# Designing a nanobody against Meloidogyne major sperm protein

The target is major sperm protein from Meloidogyne: MESLSISPTIARCLSEGDHFYISIRNEGETRFAFKIKISNTAYYKVSENYGFVNPTSTKIIGILRLNGRPGNTKLCVCFATTQPNETQTPNSIIPQGSDGEFYKLIILKAVPHFEQNNALSNSVSDD

The starting nanobody, numbered sequentially along its chain: DVQLQASGGGSVQAGGSLRLSCVASQNLDPNAPAGWYRQVPGSQRERVALILFDLTGYAGSVEGRFTISRDNAKNSIYLQMNNLKPEDSAVYYCRAEDGGDYWGQGTQVTVSS

Structure prediction before any mutation:
């Protein structure tokens, strides 16, 4: 578990529309199945909702923010240990309604365009 | 450096269709974000459509009428625009984020009522 990490733990985006990435980094020797749960799916699309992260690998997941109200949303990545030769699909291993063996949390912070513009001009998130 | 060439604009009556094309000068990362933006004189450029991996997203004003797509073999990004309205009239710009931030030169779309 110490060898499995997710970044970022807080992701900021424009509430009018944006995109960003999260990464699941597995530096250990255990293979994991994962499932992504979002507390408000009306405003976010995810490139891969279920999958595996192999030992010594990093999984990159794209997140698309749709136009909607500003605010915070919880994204949970739920995990279960698997064998290297596992033949079940990730959604069989972590079925609907299950949180797996443990989870890691990311806070998605959607802010309106003018609040983004109050920051330093090094942001190019909507470009 | 990547250069983007936008084309396919023109004049059309309301209810008509146009297909915009954007050709990149080199291979793009097939997972790199790409999109279409539009600008009316005196206004800020607004995002119309985005493609990220196999996800697509649209501005509310065009959802259901516009479709973004990508052909990686042709280094091209497309915007199919159906049921066009006079308020869709603008200069349309393509954008790609592939190691840098690249913009097309724009193509004019004019929709008459």
């Amino acid at each position: 578990m110490e060898s499995l990490s997710i970044s970022p733990t807080i992701a900021r985006c424009l509430s009018e529309g944006d995109h960003f990435y999260i990464s699941i980094r597995n530096e250990g020797e255990t293979r994991f199945a994962f499932k992504i749960k979002i507390s408000n799916t009306a405003y976010y699309k995810v490139s891969e909702n279920y999958g595996f992260v192999n030992p010594t690998s990093t999984k990159i997941i794209g997140i698309l923010r749709l136009n909607g109200r500003p605010g915070n949303t919880k994204l949970c990545v739920c995990f279960a240990t698997t064998q290297p030769n596992e033949t079940q699909t990730p959604n069989s291993i972590i079925p609907q309604g299950s949180d797996g063996e443990f989870y890691k949390l990311i806070i998605l912070k959607a802010v309106p365009h003018f609040e983004q513009n109050n920051a330093l001009s090094n942001s190019v998130s909507d470009d | 450096d990547v250069q983007l060439q936008a084309s396919g604009g023109g004049s059309v009556q309301a209810g008509g269709s146009l297909r915009l094309s954007c050709v990149a000068s080199q291979n793009l990362d097939p997972n790199a974000p790409a999109g279409w933006y539009r600008q009316v004189p005196g206004s800020q450029r607004e995002r119309v459509a985005l493609i990220l991996f196999d996800l697509t997203g649209y501005a509310g004003s065009v959802e259901g009428r516009f479709t973004i797509s990508r052909d990686n073999a042709k280094n091209s990004i497309y915007l199919q625009m159906n049921n066009l309205k006079p308020e869709d009239s603008a200069v349309y710009y393509c954008r790609a984020e592939d190691g840098g931030d690249y913009w097309g030169q724009g193509t004019q779309v004019t929709v008459s009522s």

All structures and effects described here are computed predictions of the binding interface, not measurements.

## CDR2 and the target's Lys45 to Ser47 stretch

What happens with Leu55Ser, when the binder's Leu55, in CDR2, lies against target Lys45, Val46, Ser47 and Leu64? Predicted binding is weaker than for the starting design, our first incumbent. The variant cannot be placed reliably on the target. Serine is short and polar, so it probably leaves bare a largely nonpolar patch that leucine covers.

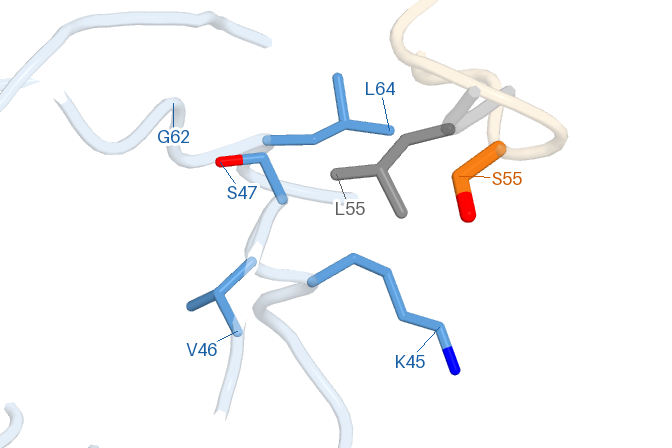
Leu55Ser is shown with target Lys45, Val46, Ser47 and Leu64, the old side chain in gray, the new one in orange and the target's residues in blue. Throughout, dashed lines are the polar contacts of just the one model drawn; a bond that most other predictions lack is treated as absent in the text.

The binder's Phe53, also in CDR2, rests on target Tyr21, Ser47 and Gly62, so what does Phe53Trp do? It weakens predicted binding, and the position of the nanobody becomes uncertain. A glycine in a strand offers a flat spot for a ring, but tryptophan's double ring may be too broad for this one.

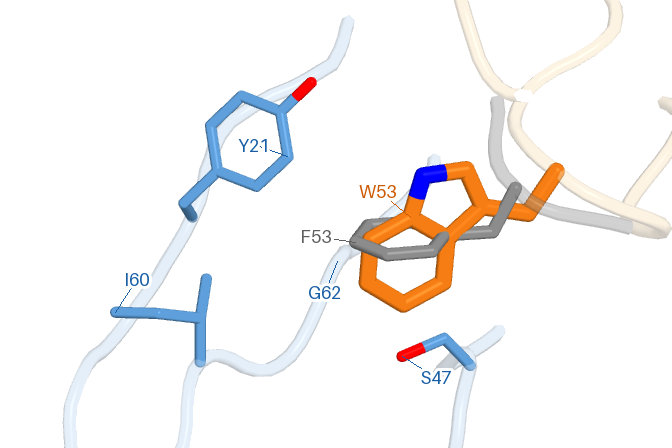
Phe53Trp appears beside target Tyr21, Ser47, Ile60 and Gly62.

How does Thr56Asp fare, given that the binder's Thr56 makes a backbone hydrogen bond to target Lys45? Predicted binding is about the same, and the incumbent stays. Aspartate keeps the backbone bond and adds a salt bridge to Lys45, while the binder's Phe53 loses contact with target Tyr21. That loss may offset the gain, or the charge pair may be worth little in competition with water.

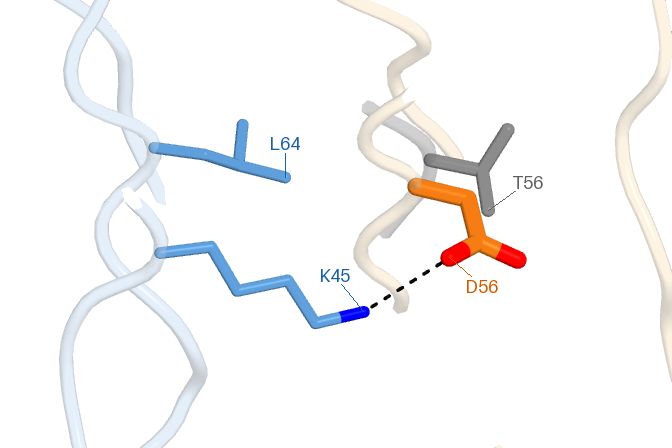
Thr56Asp is drawn with target Lys45 and Leu64.

What about Phe53Ile, which puts a branched aliphatic group in place of the ring touching target Tyr21, Ser47 and Gly62? The variant has weaker predicted binding and no dependable binding mode. Isoleucine is hydrophobic too, so the likely issue is shape: it has no flat face to lay over the glycine.

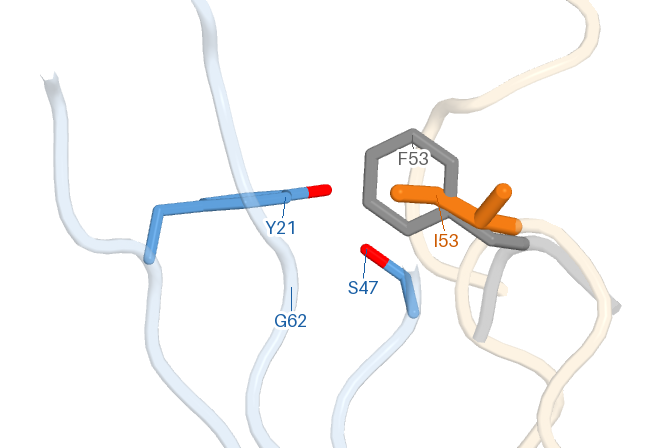
Phe53Ile sits near target Tyr21, Ser47 and Gly62.

## CDR2 around target Leu64

The binder's Gly57 only grazes target Leu64 and Leu66; what follows from Gly57Met? Predicted binding is much stronger, and this variant becomes the incumbent. Methionine settles against both leucines and also reaches target Gly17 and Asp18. Its long, flexible, nonpolar side chain probably fills space that glycine leaves empty, burying hydrophobic surface without displacing an existing side chain.

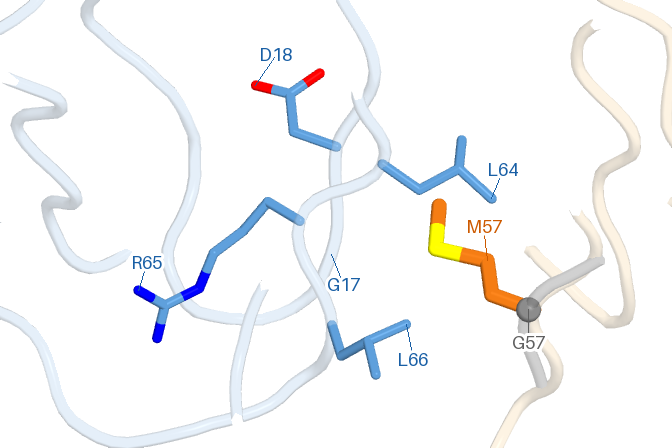
Gly57Met is shown among target Gly17, Asp18, Leu64, Arg65 and Leu66.

In this new incumbent, the binder's Leu52 contacts target Tyr21, Gly62, Ile63 and Leu64, so where does Leu52Arg lead? To much weaker predicted binding, with no trustworthy placement of the nanobody. None of those target residues is acidic, and arginine would probably have to shed water from its charged tip with no opposite charge to compensate.

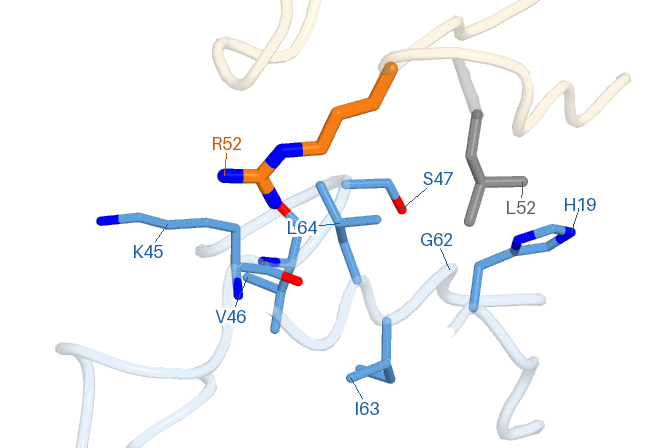
Leu52Arg is drawn with target His19, Gly62, Ile63, Leu64 and nearby residues.

What does Leu55Phe make of the leucine's seat on target Lys45, Val46, Ser47 and Leu64? Predicted binding comes out much weaker, and the modelled complex is unreliable. Taken with the serine variant, this suggests that the site needs a nonpolar group of a suitable shape, and that a wide, rigid ring cannot adapt to it.

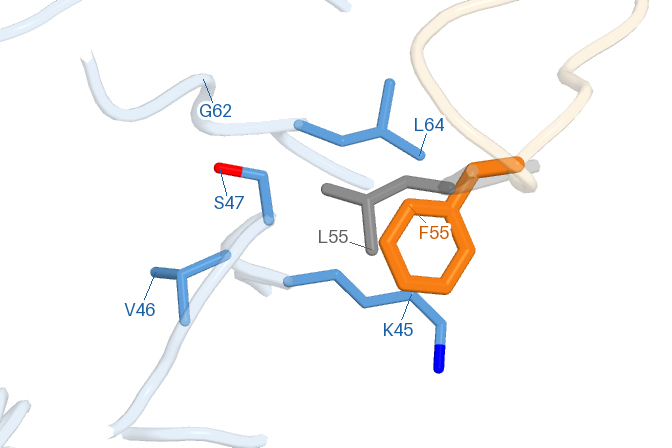
Leu55Phe appears with target Lys45, Val46, Ser47, Gly62 and Leu64.

## The target's His19 to Tyr21 strand and its neighbours

Over in CDR1, the binder's Pro33 leans on target His19; does Pro33Ser change anything? Predicted binding hardly moves, so proline stays. Serine keeps the contact and adds a hydrogen bond to His19, and the binder's Asn31 gains a backbone hydrogen bond to target Tyr21. These bonds may simply replace bonds to water, or be offset by the loss of proline's rigidity.

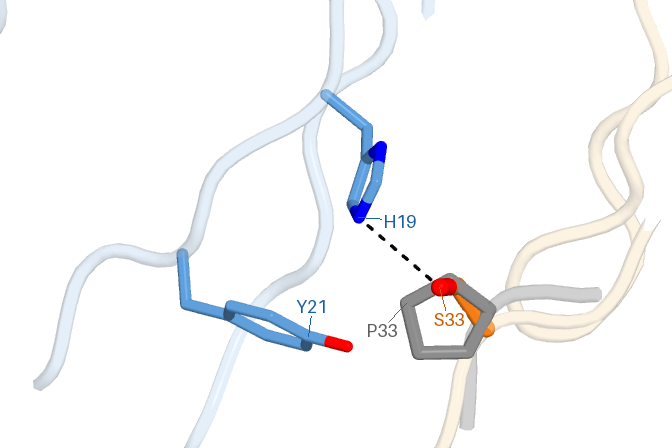
Pro33Ser is shown next to target His19 and Tyr21.

How does the binder respond to Phe53Gln, an amide in place of the ring that meets target Tyr21, Ser47 and Gly62? Its predicted binding is much weaker. Yet glutamine touches Ser47 and hydrogen bonds both to it and to the backbone of Gly62, and the binder's Asn31 gains a backbone bond to Tyr21. The new polar contacts apparently cannot make up for the surface that the ring buries.

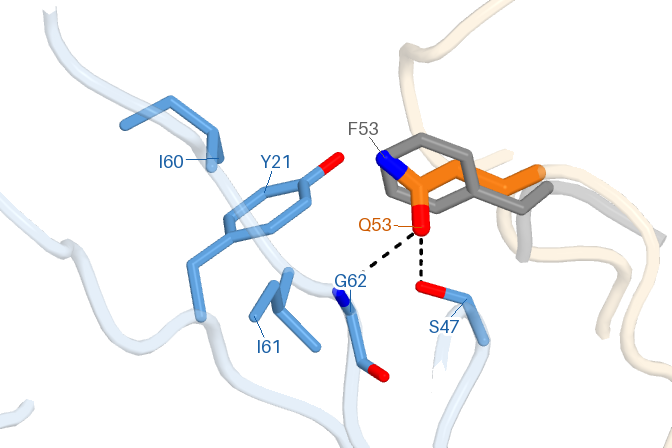
Phe53Gln is drawn with target Tyr21, Ser47, Ile60 and Gly62.

And Leu55Val, which shortens the binder side chain lying on target Lys45, Val46, Ser47 and Leu64? Here predicted binding is much weaker, and no convincing arrangement of the two proteins emerges. Valine is nonpolar but branches right beside the backbone, so it probably lacks the reach to span this patch.

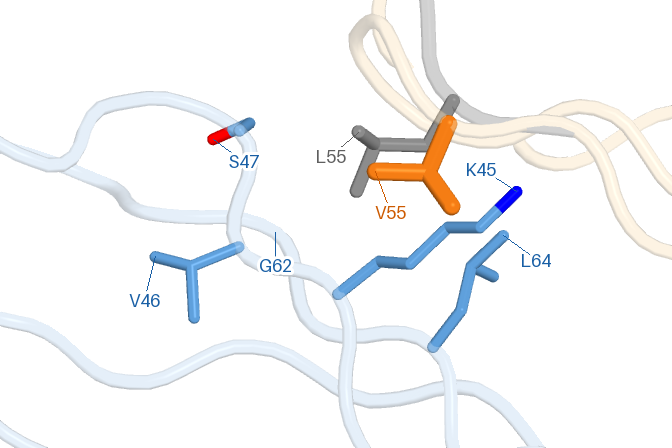
Leu55Val, laid onto the earlier design's pose, is shown with target Lys45, Val46, Ser47 and Leu64.

The binder's Leu50, in CDR2, touches target His19 and Leu64, so what comes of Leu50Thr? The mutation makes predicted binding much weaker and leaves the docking in doubt. Threonine is shorter and carries a hydroxyl, which plausibly opens a gap where leucine links two target strands.

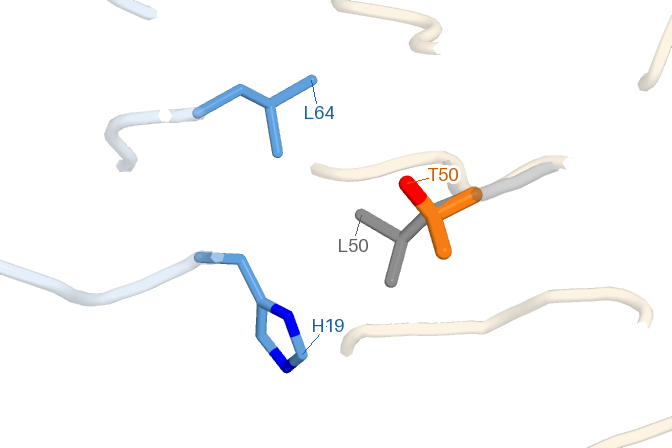
Leu50Thr, overlaid on the earlier design's pose, appears with target His19 and Leu64.

In CDR3, the binder's Glu97 lies against target His19 and hydrogen bonds to it; what is the effect of Glu97Pro? Weaker predicted binding is the result. Proline makes no lasting contact with the target, and the binder's Leu52 loses touch with target Ile63. The missing His19 interaction may be responsible, though proline could also distort the loop.

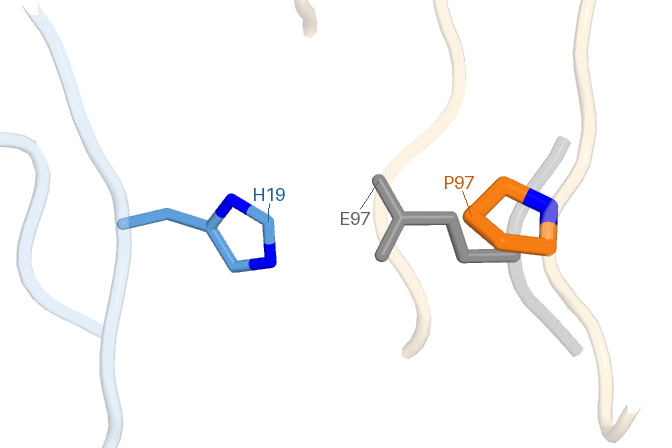
Glu97Pro is shown with target His19.

What does Leu52Tyr bring to the binder position that contacts target Tyr21, Gly62, Ile63 and Leu64? Predicted binding is stronger, and the variant takes over as incumbent. Tyrosine keeps Gly62, Ile63 and Leu64, trades Tyr21 for His19 and Phe20, and hydrogen bonds to the Phe20 backbone.

The gain comes even though the binder's Phe53 loses target Tyr21 and its Glu97 loses the hydrogen bond to His19. Unlike arginine, tyrosine offers an uncharged ring, which probably covers both strands while its polar tip finds a partner.

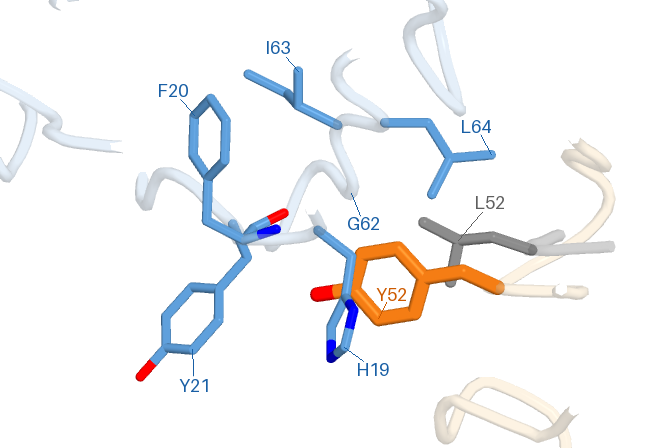
Leu52Tyr is drawn among target His19, Phe20, Tyr21, Gly62, Ile63 and Leu64.

## CDR2 beside target Ser47 and beyond

The binder's Tyr58 has no persistent contact with the target, so what should we expect of Tyr58Phe? Predicted binding is essentially unchanged, and tyrosine is retained. Phenylalanine makes no steady contact either, which suggests that the missing hydroxyl has no role at the interface.

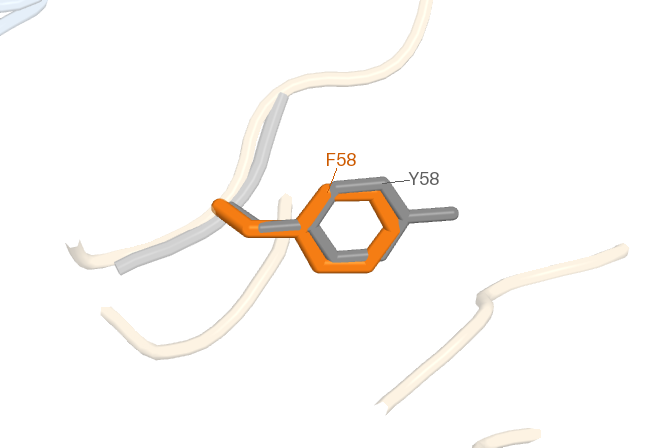
Tyr58Phe is shown alone, with no target residue close enough to draw.

What happens with Asp54Gln, at a binder residue that just brushes target Ser47? This variant has stronger predicted binding and becomes the incumbent. Glutamine rests against Ser47, a loop residue, and hydrogen bonds to its backbone. The benefit could come from the closer contact, from the bond, or from removing a negative charge at the edge of the interface.

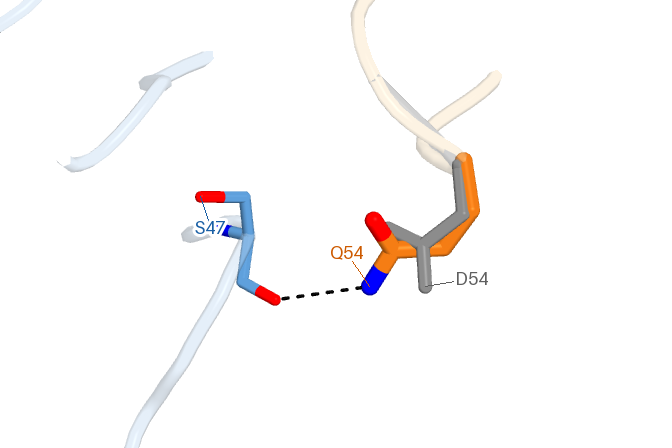
Asp54Gln appears beside target Ser47.

How about Leu55Met, another exchange of the binder's leucine on target Lys45, Val46, Ser47 and Leu64? Predicted binding holds about level, so leucine remains. Methionine keeps those contacts and extends to target Gly62 and Ile63, while the binder's Gln54 loses its hydrogen bond to the Ser47 backbone. Being nonpolar, long and flexible, methionine probably fits where serine and valine fall short and phenylalanine is too rigid.

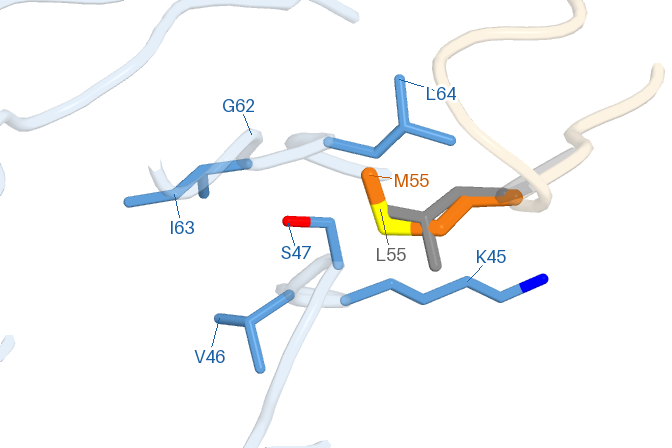
Leu55Met is shown with target Lys45, Val46, Ser47, Gly62, Ile63 and Leu64.

The binder's Phe53 now touches target Ser47 and Gly62; what does Phe53Asn do in this setting? Predicted binding is much weaker, and the prediction settles on no clear binding mode. Asparagine is small and polar and probably cannot cover the glycine. Even without its Tyr21 contact, the phenyl ring appears to matter.

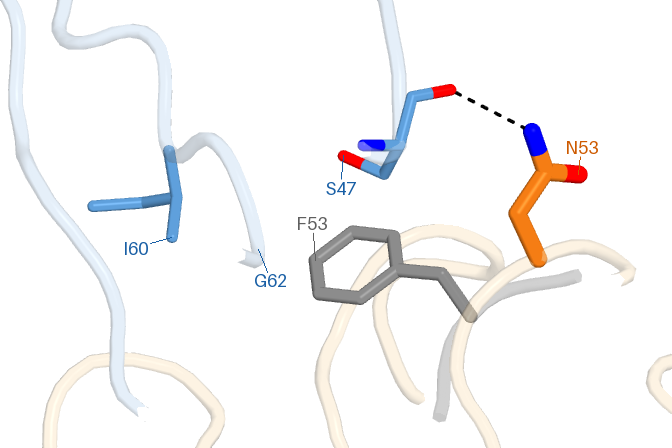
Phe53Asn is drawn with target Ser47, Ile60 and Gly62.

What about Gln54His, which replaces the binder residue that touches target Ser47 and bonds to its backbone? There is little difference in predicted binding, and glutamine stays. Histidine keeps the contact but lacks the hydrogen bond. So glutamine's advantage over aspartate may owe more to contact with Ser47, or to the removal of negative charge, than to that bond.

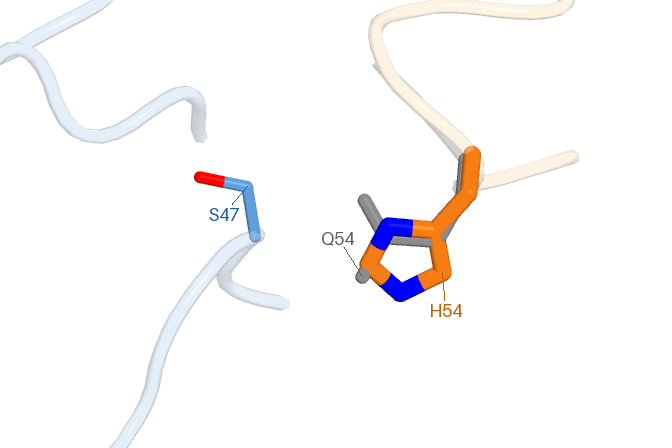
Gln54His is shown next to target Ser47.

## The whole interface

The best design overall carries Gly57Met, Leu52Tyr and Asp54Gln, all in CDR2. Its predicted binding is much stronger than that of the starting nanobody, and its interface is modelled with confidence.

Its sequence is: DVQLQASGGGSVQAGGSLRLSCVASQNLDPNAPAGWYRQVPGSQRERVALIYFQLTMYAGSVEGRFTISRDNAKNSIYLQMNNLKPEDSAVYYCRAEDGGDYWGQGTQVTVSS

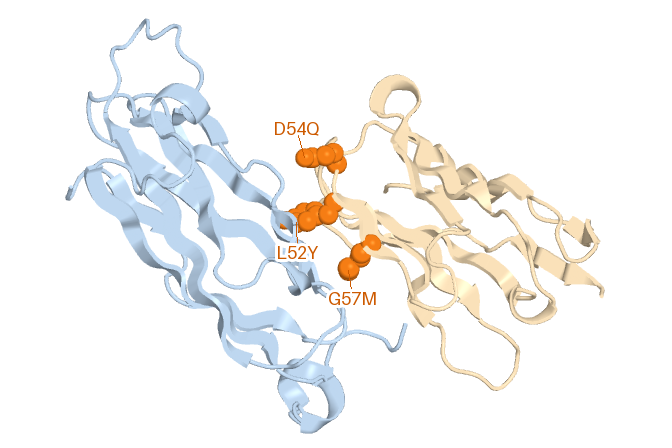
The final complex is shown with the target in pale blue, the binder in pale orange and the side chains that differ from the start as orange spheres.

## What this target wants from a binder

The predictions favor a CDR2 that lays well-fitted, mostly nonpolar side chains across the target's strands. At binder position 57, they favor methionine reaching target Gly17, Asp18, Leu64 and Leu66, the source of the largest gain. At 52, they favor tyrosine spanning from target His19 to Leu64 and bonding to the Phe20 backbone.

Binder position 53 does best with phenylalanine over target Ser47 and Gly62, and position 50 with leucine against target His19. Position 55 calls for leucine or methionine on target Lys45, Val46, Ser47 and Leu64. At 54, glutamine or histidine serves beside target Ser47.

Around this core, the binder's Thr56 holds target Lys45 through a backbone bond that aspartate also makes, and Pro33 meets target His19 about as well as serine does. The binder's framework Arg47 touches target Gly17 and its CDR3 Arg95 forms a salt bridge with target Asp127, though neither is tested by mutation.

The predictions argue against small or polar residues at binder positions 50, 53 and 55, arginine at 52 and proline at 97. They also disfavor hydrophobic groups of a different shape: tryptophan or isoleucine at 53, and phenylalanine or valine at 55. An added hydrogen bond or salt bridge does not by itself ensure stronger predicted binding, and the favored mutations are those that cover more of the target while keeping the nonpolar core in place.